The target is the PH domain of human unconventional myosin-X.

Target sequence: EFIVRGWLHKEVKNSPKMSSLKLKKRWFVLTHNSLDYYKSSEKNALKLGTLVLNSLCSVVPPDEKIFKETGYWNVTVYGRKHCYRLYTKLLNEATRWSSAIQNVTD

Starting antibody Fv, with heavy and light chains each numbered sequentially: VH: EVQLVQSGAEVKKPGASVKVSCKASGYKSKFDLVHWVRQAPGQGLEWIGGIVPNFGLTIYRRKFQGRVTMTADTSTSTVYMELSSLRSEDTAVYYCARWDATGKEYWGQGTLVTVSS VL: DVQVTQSPSSLSASVGDRVTITCRSSQSLDHESLFPLLSWYLHKPGKAPQLLIYETSFRESGVPDRFSGSGSGTDFTLTISSLQPEDFATYYCMQNLNDVYTFGQGTKVEIK

Predicted complex (target, then binder):
């Protein structure tokens, strides 16, 4: 069961500069306690990763400076040991994902 | 349950400004995007713009750029839309809209703004 | 801006009829990460608009399954499989490619 699912661009390596941002399109699924991602949306797609969500996670708001530099709105989720830096071209999608993820972590 | 309650109807003269409020109760998120949409008599729906209240981030439709200002008072959970240099064609019912935690879309009851000489 | 145009502008129908409304976009609404960004709204006088369908074919919570959407690229369809008394209203398609939201001119569905 899922709360939100869809394609987002995920940073595949923490880039030292915004102009060298490296993104891969991944299928994300938000559950009641995790943010999972897959290479494709197919029913049997291999899970590539999972971020366990709890009250220690934080969500960074969409940043207009990032959008102006890259053409993408950020959805950034910090966990204790991991950070998912996610991107979408639509502010509406960035706020929807950010709101849904924050609701799970609360 | 999310409820959006807008301010009451307004009558304005051409050239004046109007400020419509939209107060939310129930579910709130610091990332919520609040949209404003209007409908003039006999016309269809027209999107004006949106605001993310907690961060003051706004997007305005180009047609309204320079005449519209959206603001928020997060202490009262209220969003405002101010439209200046009013013309008769700005006569419309103005709506605010946002989502709850499940993604369901909610709308305010609408505010009639009448611009007449 | 992307424009969307609906057809027909109005139609008359009876309870139980199958109703089809089309929406044509001035450019492709396909999105690299999402289903095509086309939504359908229902609007009655004196009431706020109600979202029915988003991203072409997904029903909003609480929307009856007699409402369905389809399409891709520039051509989209809303279908009401068996019209009910509460469905007499004006229907709008809306696109939101590039965070600019544009509504069609509306299709008024009237009782025959």
């Amino acid at each position: 069961e899922f709360i939100v699912r869809g394609w987002l661009h995920k940073e595949v390596k923490n880039s030292p500069k915004m102009s060298s941002l490296k993104l891969k399109k991944r299928w994300f699924v938000l559950t009641h306690n995790s943010l999972d991602y897959y290479k494709s949306s197919e029913k049997n797609a291999l899970k590539l990763g999972t971020l366990v969500l709890n009250s220690l996670c934080s969500v960074v708001p969409p940043d207009e400076k990032i959008f102006k530099e890259t053409g993408y709105w950020n959805v950034t989720v910090y966990g204790r040991k991991h950070c998912y830096r996610l991107y979408t071209k639509l502010l509406n999608e960035a706020t929807r994902w950010s709101s849904a993820i924050q609701n799970v972590t609360d | 349950e999310v409820q959006l309650v807008q301010s009451g109807a307004e009558v304005k003269k051409p050239g004046a400004s109007v400020k419509v409020s939209c107060k939310a109760s129930g579910y709130k998120s610091k990332f919520d995007l609040v949209h404003w949409v209007r409908q003039a008599p006999g016309q269809g729906l027209e999107w004006i713009g949106g605001i993310v209240p907690n961060f003051g981030l706004t997007i305005y439709r180009r047609k309204f750029q320079g005449r519209v200002t959206m603001t928020a008072d997060t202490s009262t959970s209220t969003v405002y839309m101010e439209l200046s240099s009013l013309r008769s064609e700005d006569t419309a019912v103005y709506y605010c809209a946002r989502w709850d935690a499940t993604g369901k879309e909610y709308w305010g009851q609408g505010t009639l703004v009448t611009v007449s000489s | 801006d992307v424009q969307v145009t609906q057809s027909p502008s109005s139609l008359s129908a009876s309870v139980g009829d199958r109703v089809t409304i089309t929406c044509r976009s001035s450019q492709s609404l396909d999105h690299e990460s999402l289903f095509p960004l086309l939504s359908w709204y229902l609007h009655k006088p004196g009431k706020a608009p109600q979202l029915l369908i988003y991203e072409t074919s997904f029903r909003e919570s609480g929307v009856p399954d007699r409402f369905s959407g389809s399409g891709s690229g520039t051509d989209f369809t809303l279908t009401i499989s068996s019209l009910q008394p509460e469905d007499f209203a004006t229907y709008y398609c809306m696109q939101n490619l590039n965070d600019v939201y544009t509504f069609g001119q509306g299709t008024k569905v009237e009782i025959k």

All structures and effects on binding here are computed predictions, presumably reasonable guesses, but not measurements.

## Mutant 1: heavy F31L

Heavy Phe31, in CDR-H1, rests against the target's Val59, Pro61, Pro62, Ser98, Ser99 and Gln102. What happens to binding with F31L?

Prediction: Binding decreases sharply, and the antibody can no longer be placed reliably. Leucine is still hydrophobic, but probably cannot cover this broad patch as a flat ring does. The starting design remains the running best.

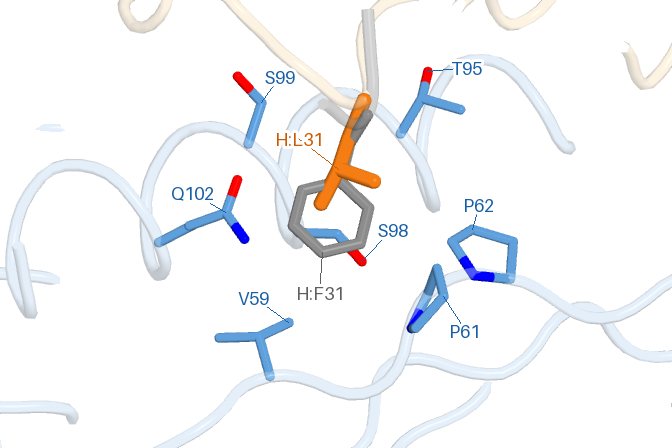
Heavy F31L, with the old side chain in gray, the new one in orange, and target residues including Val59, Pro61 and Ser99 in blue. Only one of the repeated predictions is pictured each time, with dashes for its possible hydrogen bonds; the text goes by what most predictions agree on, which may be fewer bonds.

## Mutant 2: heavy K30N, light S33K

Heavy Lys30 (CDR-H1) grazes target Val59 and Gln102, while light Ser33 (CDR-L1) sits against target Trp7. Are K30N and S33K together expected to increase affinity?

Prediction: No; a decrease is expected. Heavy Asn30 finds no lasting partner, light Lys33 only brushes target Trp7 and Lys25, and heavy Phe31 loses target Pro62. A positive charge near Lys25 may be unwelcome, though either substitution could be responsible.

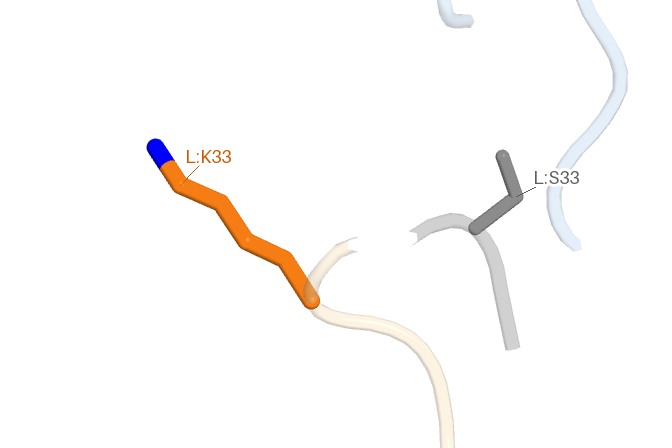
Light S33K, with the old binder laid onto the new pose and no target residue close enough to draw.

## Mutant 3: heavy I59W

Heavy Ile59, in CDR-H2, leans on target Leu91. Does the I59W mutant bind better or worse than the running best?

Prediction: Worse; modelled binding drops. Tryptophan still meets Leu91, and CDR-H1 even gains contact with target Val60 and Ser99, so the contacts don't explain the loss.

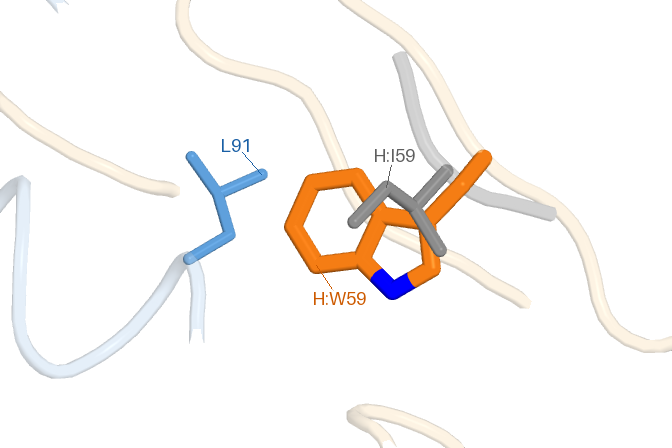
Heavy I59W beside target Leu91.

## Mutant 4: heavy I59V, light S33R

Heavy Ile59 touches target Leu91, and light Ser33 touches target Trp7. Is combining I59V with S33R favourable or unfavourable for binding?

Prediction: Unfavourable. Each new side chain only skims the old partner, and heavy Leu33 also loses Leu91. Valine may be too short, and arginine may suit the area near target Lys25 poorly, but the two effects can't be separated.

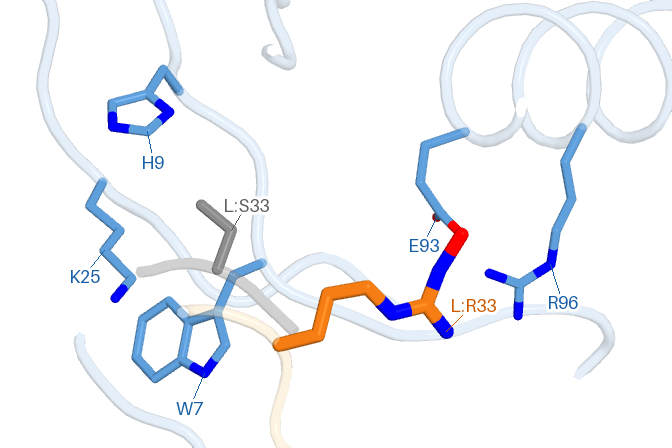
Light S33R with target Trp7, His9, Lys25, Glu93 and Arg96.

## Mutant 5: heavy W99S, light E32Y and S33W

Heavy Trp99 (CDR-H3) has no consistent target contact. Light Glu32 hydrogen-bonds to target His9 and makes a backbone hydrogen bond to Lys25, while light Ser33 lies on target Trp7. What do W99S, E32Y and S33W do to binding?

Prediction: Binding stays about level, so the running best is unchanged. Light Tyr32 rests on target Lys25, and light Trp33 spreads over target Trp7, His9 and Lys25. The added packing may simply offset the lost hydrogen bonds.

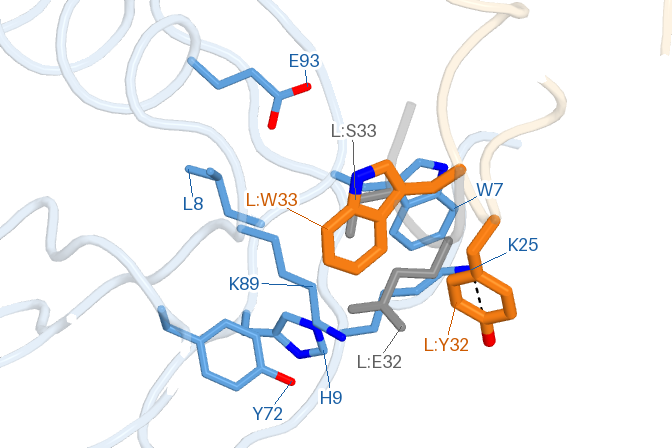
Light E32Y and S33W with target residues including Trp7, His9 and Lys25.

## Mutant 6: light E55R

Light Glu55, in CDR-L2, lies near another negative charge, target Glu93. Should E55R increase affinity?

Prediction: No; little change is expected, and the substitution is not kept. The arginine forms a salt bridge with Glu93 but also approaches target Arg96, apparently trading one repulsion for another.

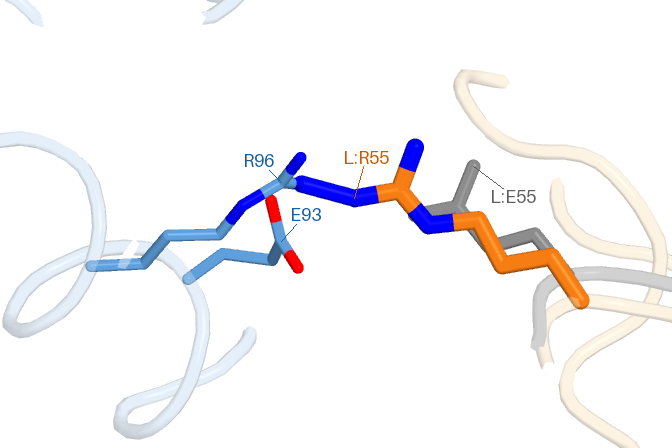
Light E55R with target Glu93 and Arg96.

## Mutant 7: light E32S

Light Glu32 has a hydrogen bond to target His9 and a backbone one to Lys25. Does E32S alone bind better or worse than the running best?

Prediction: Worse; computed binding drops. Serine preserves the backbone bond but loses the one to His9, probably because it is too short to reach.

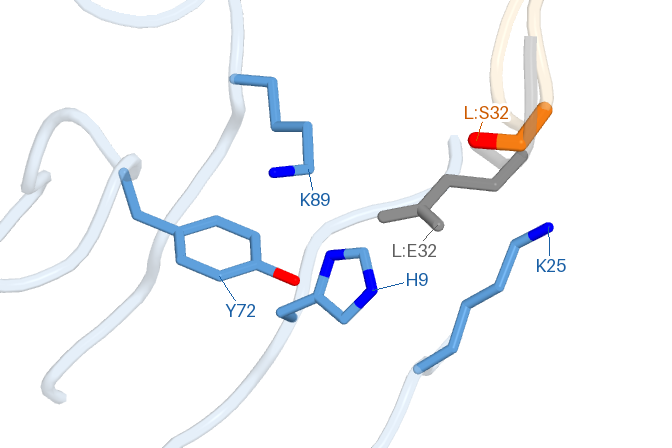
Light E32S with target His9, Lys25, Tyr72 and Lys89.

## Mutant 8: heavy L57P, light L37I and D99A

Heavy Leu57 (CDR-H2) nestles against target Glu64, Trp73 and Leu91, and light Leu37 (CDR-L1) against target Leu90. Light Asp99 (CDR-L3) touches both target leucines and hydrogen-bonds to the Leu91 backbone. Are L57P, L37I and D99A together favourable or unfavourable?

Prediction: Strongly unfavourable, with no dependable bound structure. Proline may distort its loop, and alanine cannot make aspartate's side-chain hydrogen bonds, but no single substitution can be blamed.

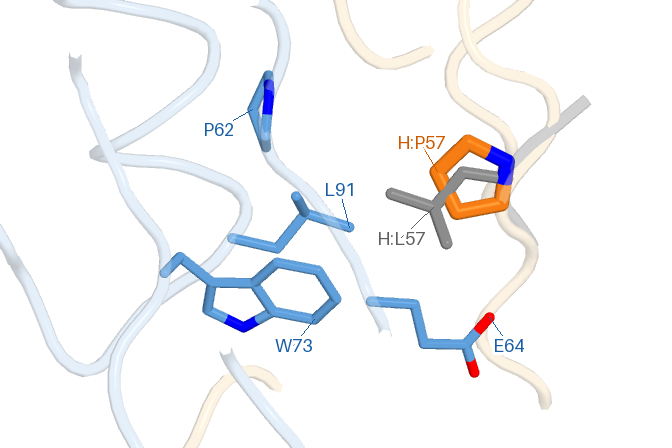
Heavy L57P laid onto the earlier design's pose, with target Pro62, Glu64, Trp73 and Leu91.

## Mutant 9: heavy L57K

This time only heavy Leu57 changes, at its seat against target Glu64, Trp73 and Leu91. What happens to binding with L57K?

Prediction: Binding decreases sharply, and the pose becomes uncertain. Lysine could in principle pair with Glu64, but burying a charge beside Trp73 and Leu91 likely costs more than that would repay.

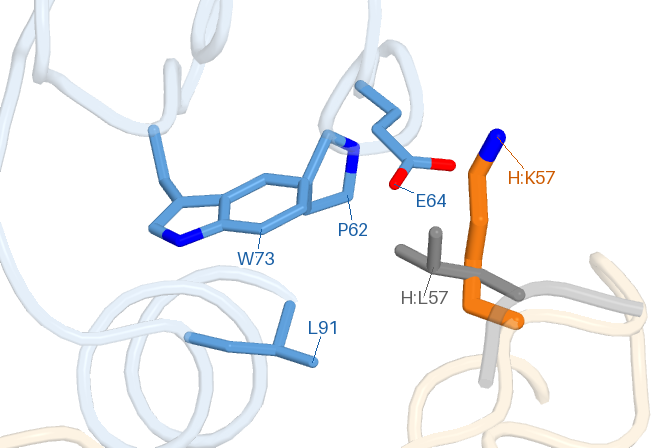
Heavy L57K with target Pro62, Glu64, Trp73 and Leu91.

## Mutant 10: heavy L33V

Heavy Leu33, in CDR-H1, fits against target Leu91, Asn92 and Thr95. Is L33V expected to increase affinity?

Prediction: No; a large decrease is expected, and no convincing pose emerges. Valine is shorter and branches nearer the backbone, so it probably cannot fill the same space along this helix.

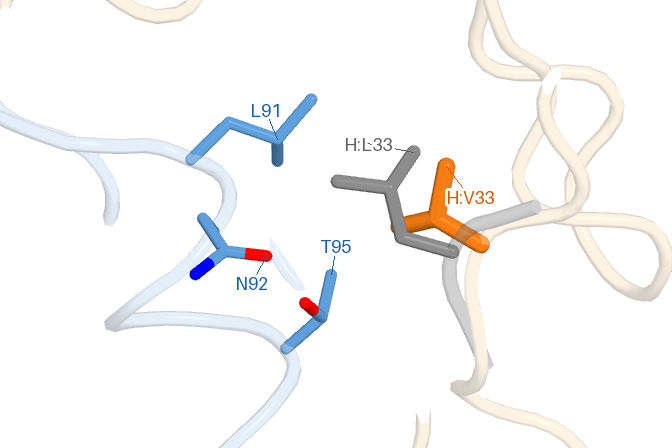
Heavy L33V with target Leu91, Asn92 and Thr95.

## Mutant 11: heavy T102Q and G103Y, light F35S

Heavy Thr102 and Gly103 (CDR-H3) and light Phe35 (CDR-L1) all lack a stable target contact. With T102Q, G103Y and F35S, is binding better or worse?

Prediction: Better; modelled binding improves, and this becomes the running best. Heavy Tyr103 lies against target Arg96, heavy Gln102 grazes target Ile3, and light Ser35 has no regular partner. Light Asp99 also gains a hydrogen bond to target Trp73. The new reach of CDR-H3 plausibly helps, though no substitution is tested alone.

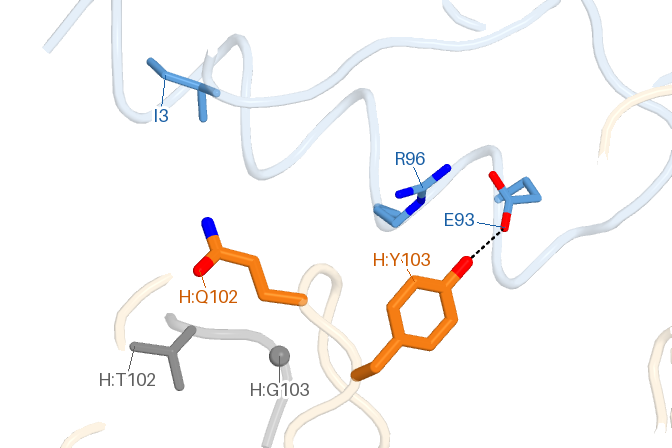
Heavy G103Y and T102Q with target Ile3, Glu93 and Arg96, the old binder laid onto the new pose.

## Mutant 12: light E32S

In the new running best, light Glu32 makes a backbone hydrogen bond to target Lys25. Is E32S favourable or unfavourable here?

Prediction: Neither; it looks neutral, and glutamate stays. Serine keeps the backbone bond. Unlike in mutant 7, there is no bond to target His9 to lose, which may explain the difference.

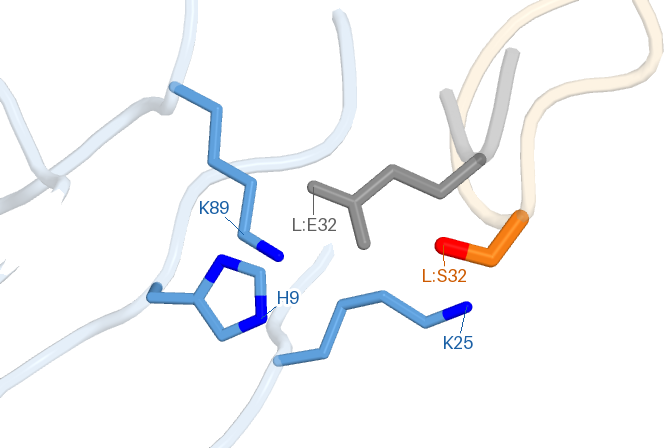
Light E32S with target His9, Lys25 and Lys89.

## Mutant 13: heavy Y27R, light S33D

Heavy Tyr27 (CDR-H1) has no lasting contact in the running best, and light Ser33 still sits on target Trp7. What happens with Y27R plus S33D?

Prediction: Binding increases, and both substitutions carry forward. Light Asp33 touches target Trp7 and His9, hydrogen-bonds to His9 and forms a salt bridge with Lys25. Heavy Arg27 just brushes target Asn103. Charge pairing with Lys25 is a likely contributor and fits the poorer lysine and arginine mutants, although every change at light position 33 comes with others.

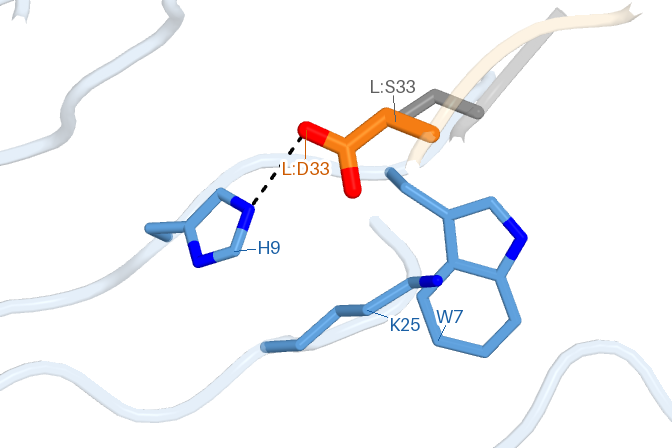
Light S33D with target Trp7, His9 and Lys25.

## Mutant 14: heavy K30R, F31L and A101P

Heavy Lys30 now hydrogen-bonds to target Gln102, and heavy Ala101 (CDR-H3) touches target Ala100. Heavy Phe31 covers target Val59 through Pro62, plus Ser98, Ser99 and Gln102. Should K30R, F31L and A101P raise affinity?

Prediction: No; a large decrease is expected. Heavy Arg30 gains a salt bridge to target Asp106 and heavy Pro101 meets target Arg96, but heavy Leu31 retains only target Ser98 and Ser99. Light-chain hydrogen bonds to target His9 and Trp73 also disappear. Given mutant 1, losing the ring is probably the main cause.

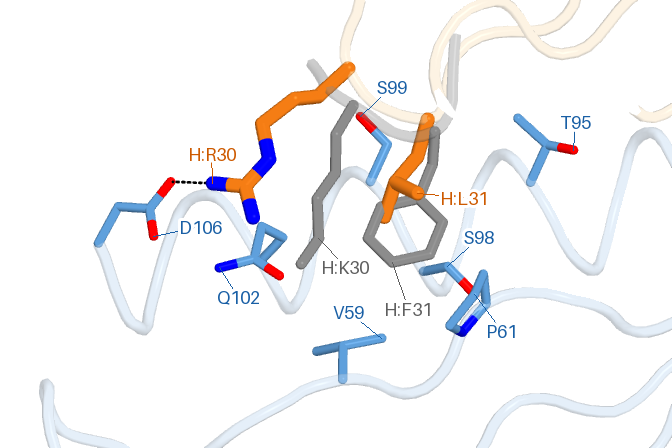
Heavy F31L and K30R with target residues including Pro61, Ser99, Gln102 and Asp106.

## Mutant 15: heavy Y103F

In the current running best, heavy Tyr103 has no persistent contact with the target. Does Y103F bind better or worse?

Prediction: Neither; it's about the same, so tyrosine stays. Phenylalanine settles against target Val4 and Arg96 without a clear benefit, and the hydroxyl seems dispensable in this background.

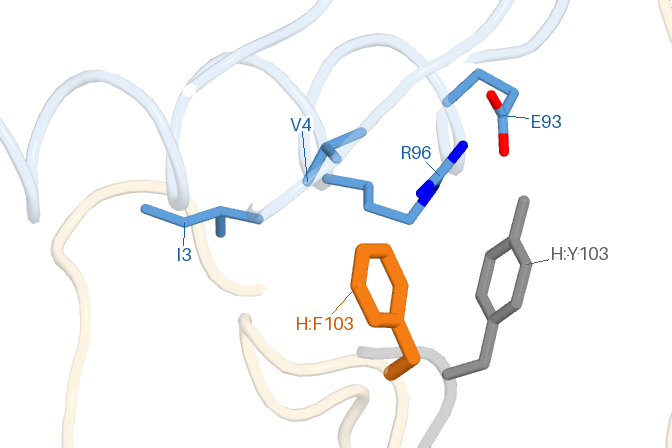
Heavy Y103F with target Ile3, Val4, Glu93 and Arg96.

## Mutant 16: heavy W99Q

Heavy Trp99 now presses against target Asn92. Is W99Q favourable or unfavourable for binding?

Prediction: Favourable, making this the running best. Heavy Gln99 hydrogen-bonds to Asn92, whose polar amide probably prefers such a partner to a bulky ring. Elsewhere, heavy Gln102 gains a hydrogen bond to the backbone of target Ile3, while heavy Lys30 loses its bond to target Gln102.

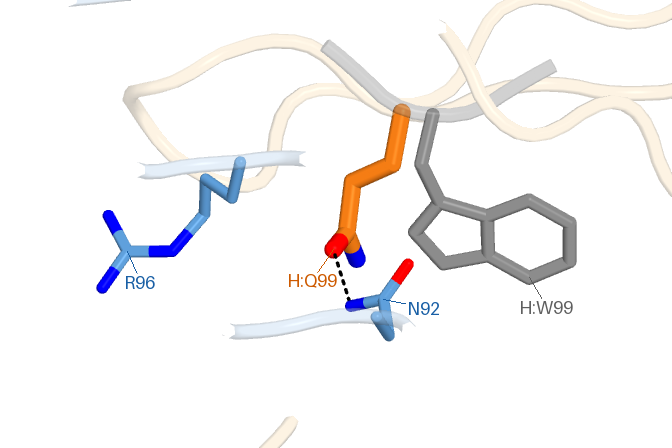
Heavy W99Q with target Asn92 and Arg96.

## Mutant 17: heavy Q99Y

Heavy Gln99 holds that hydrogen bond to target Asn92. What happens to binding with Q99Y?

Prediction: Binding decreases, so glutamine stays. Tyrosine makes only glancing contact with Asn92. Heavy Ala101 regains target Ala100 and light Glu32 bonds to target His9, but these apparently don't make up for the lost hydrogen bond.

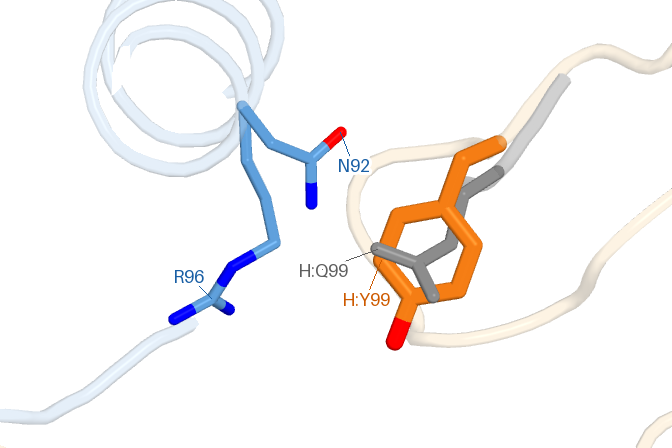
Heavy Q99Y with target Asn92 and Arg96.

## What the target wants

The best design overall is mutant 16, predicted to bind far better than the start. It carries heavy Y27R, W99Q, T102Q and G103Y, with light S33D and F35S.

Final sequence: VH: EVQLVQSGAEVKKPGASVKVSCKASGRKSKFDLVHWVRQAPGQGLEWIGGIVPNFGLTIYRRKFQGRVTMTADTSTSTVYMELSSLRSEDTAVYYCARQDAQYKEYWGQGTLVTVSS VL: DVQVTQSPSSLSASVGDRVTITCRSSQSLDHEDLSPLLSWYLHKPGKAPQLLIYETSFRESGVPDRFSGSGSGTDFTLTISSLQPEDFATYYCMQNLNDVYTFGQGTKVEIK

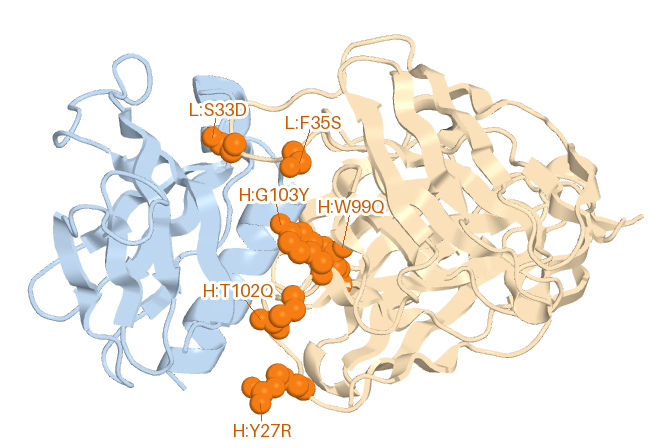
The whole final complex, with the target in pale blue, the binder in pale orange and side chains that differ from the start as orange spheres.

The predictions favour a closely fitted hydrophobic centre. That means phenylalanine at heavy 31 against target Val59 through Pro62 and the neighbouring helix, with leucines at heavy 33 and 57 and isoleucine at heavy 59 around target Leu91. Light Leu37 and Asp99 adjoin this patch at target Leu90, though their individual importance is untested.

Around that centre, the predictions favour matched polar partners, most clearly glutamine at heavy 99 for target Asn92. Combined substitutions also point to aspartate at light 33 for target His9 and Lys25, glutamine at heavy 102 for the backbone of target Ile3, and an aromatic ring at heavy 103 near target Arg96.

They argue against shrinking heavy Phe31 or Leu33, putting lysine at heavy 57 or tryptophan at heavy 59, and replacing heavy Gln99 with a bulky ring. Less certainly, they disfavour a positive charge at light 33. A new salt bridge is not enough in itself: it brings no predicted gain when a like charge sits next door or when the central packing is lost.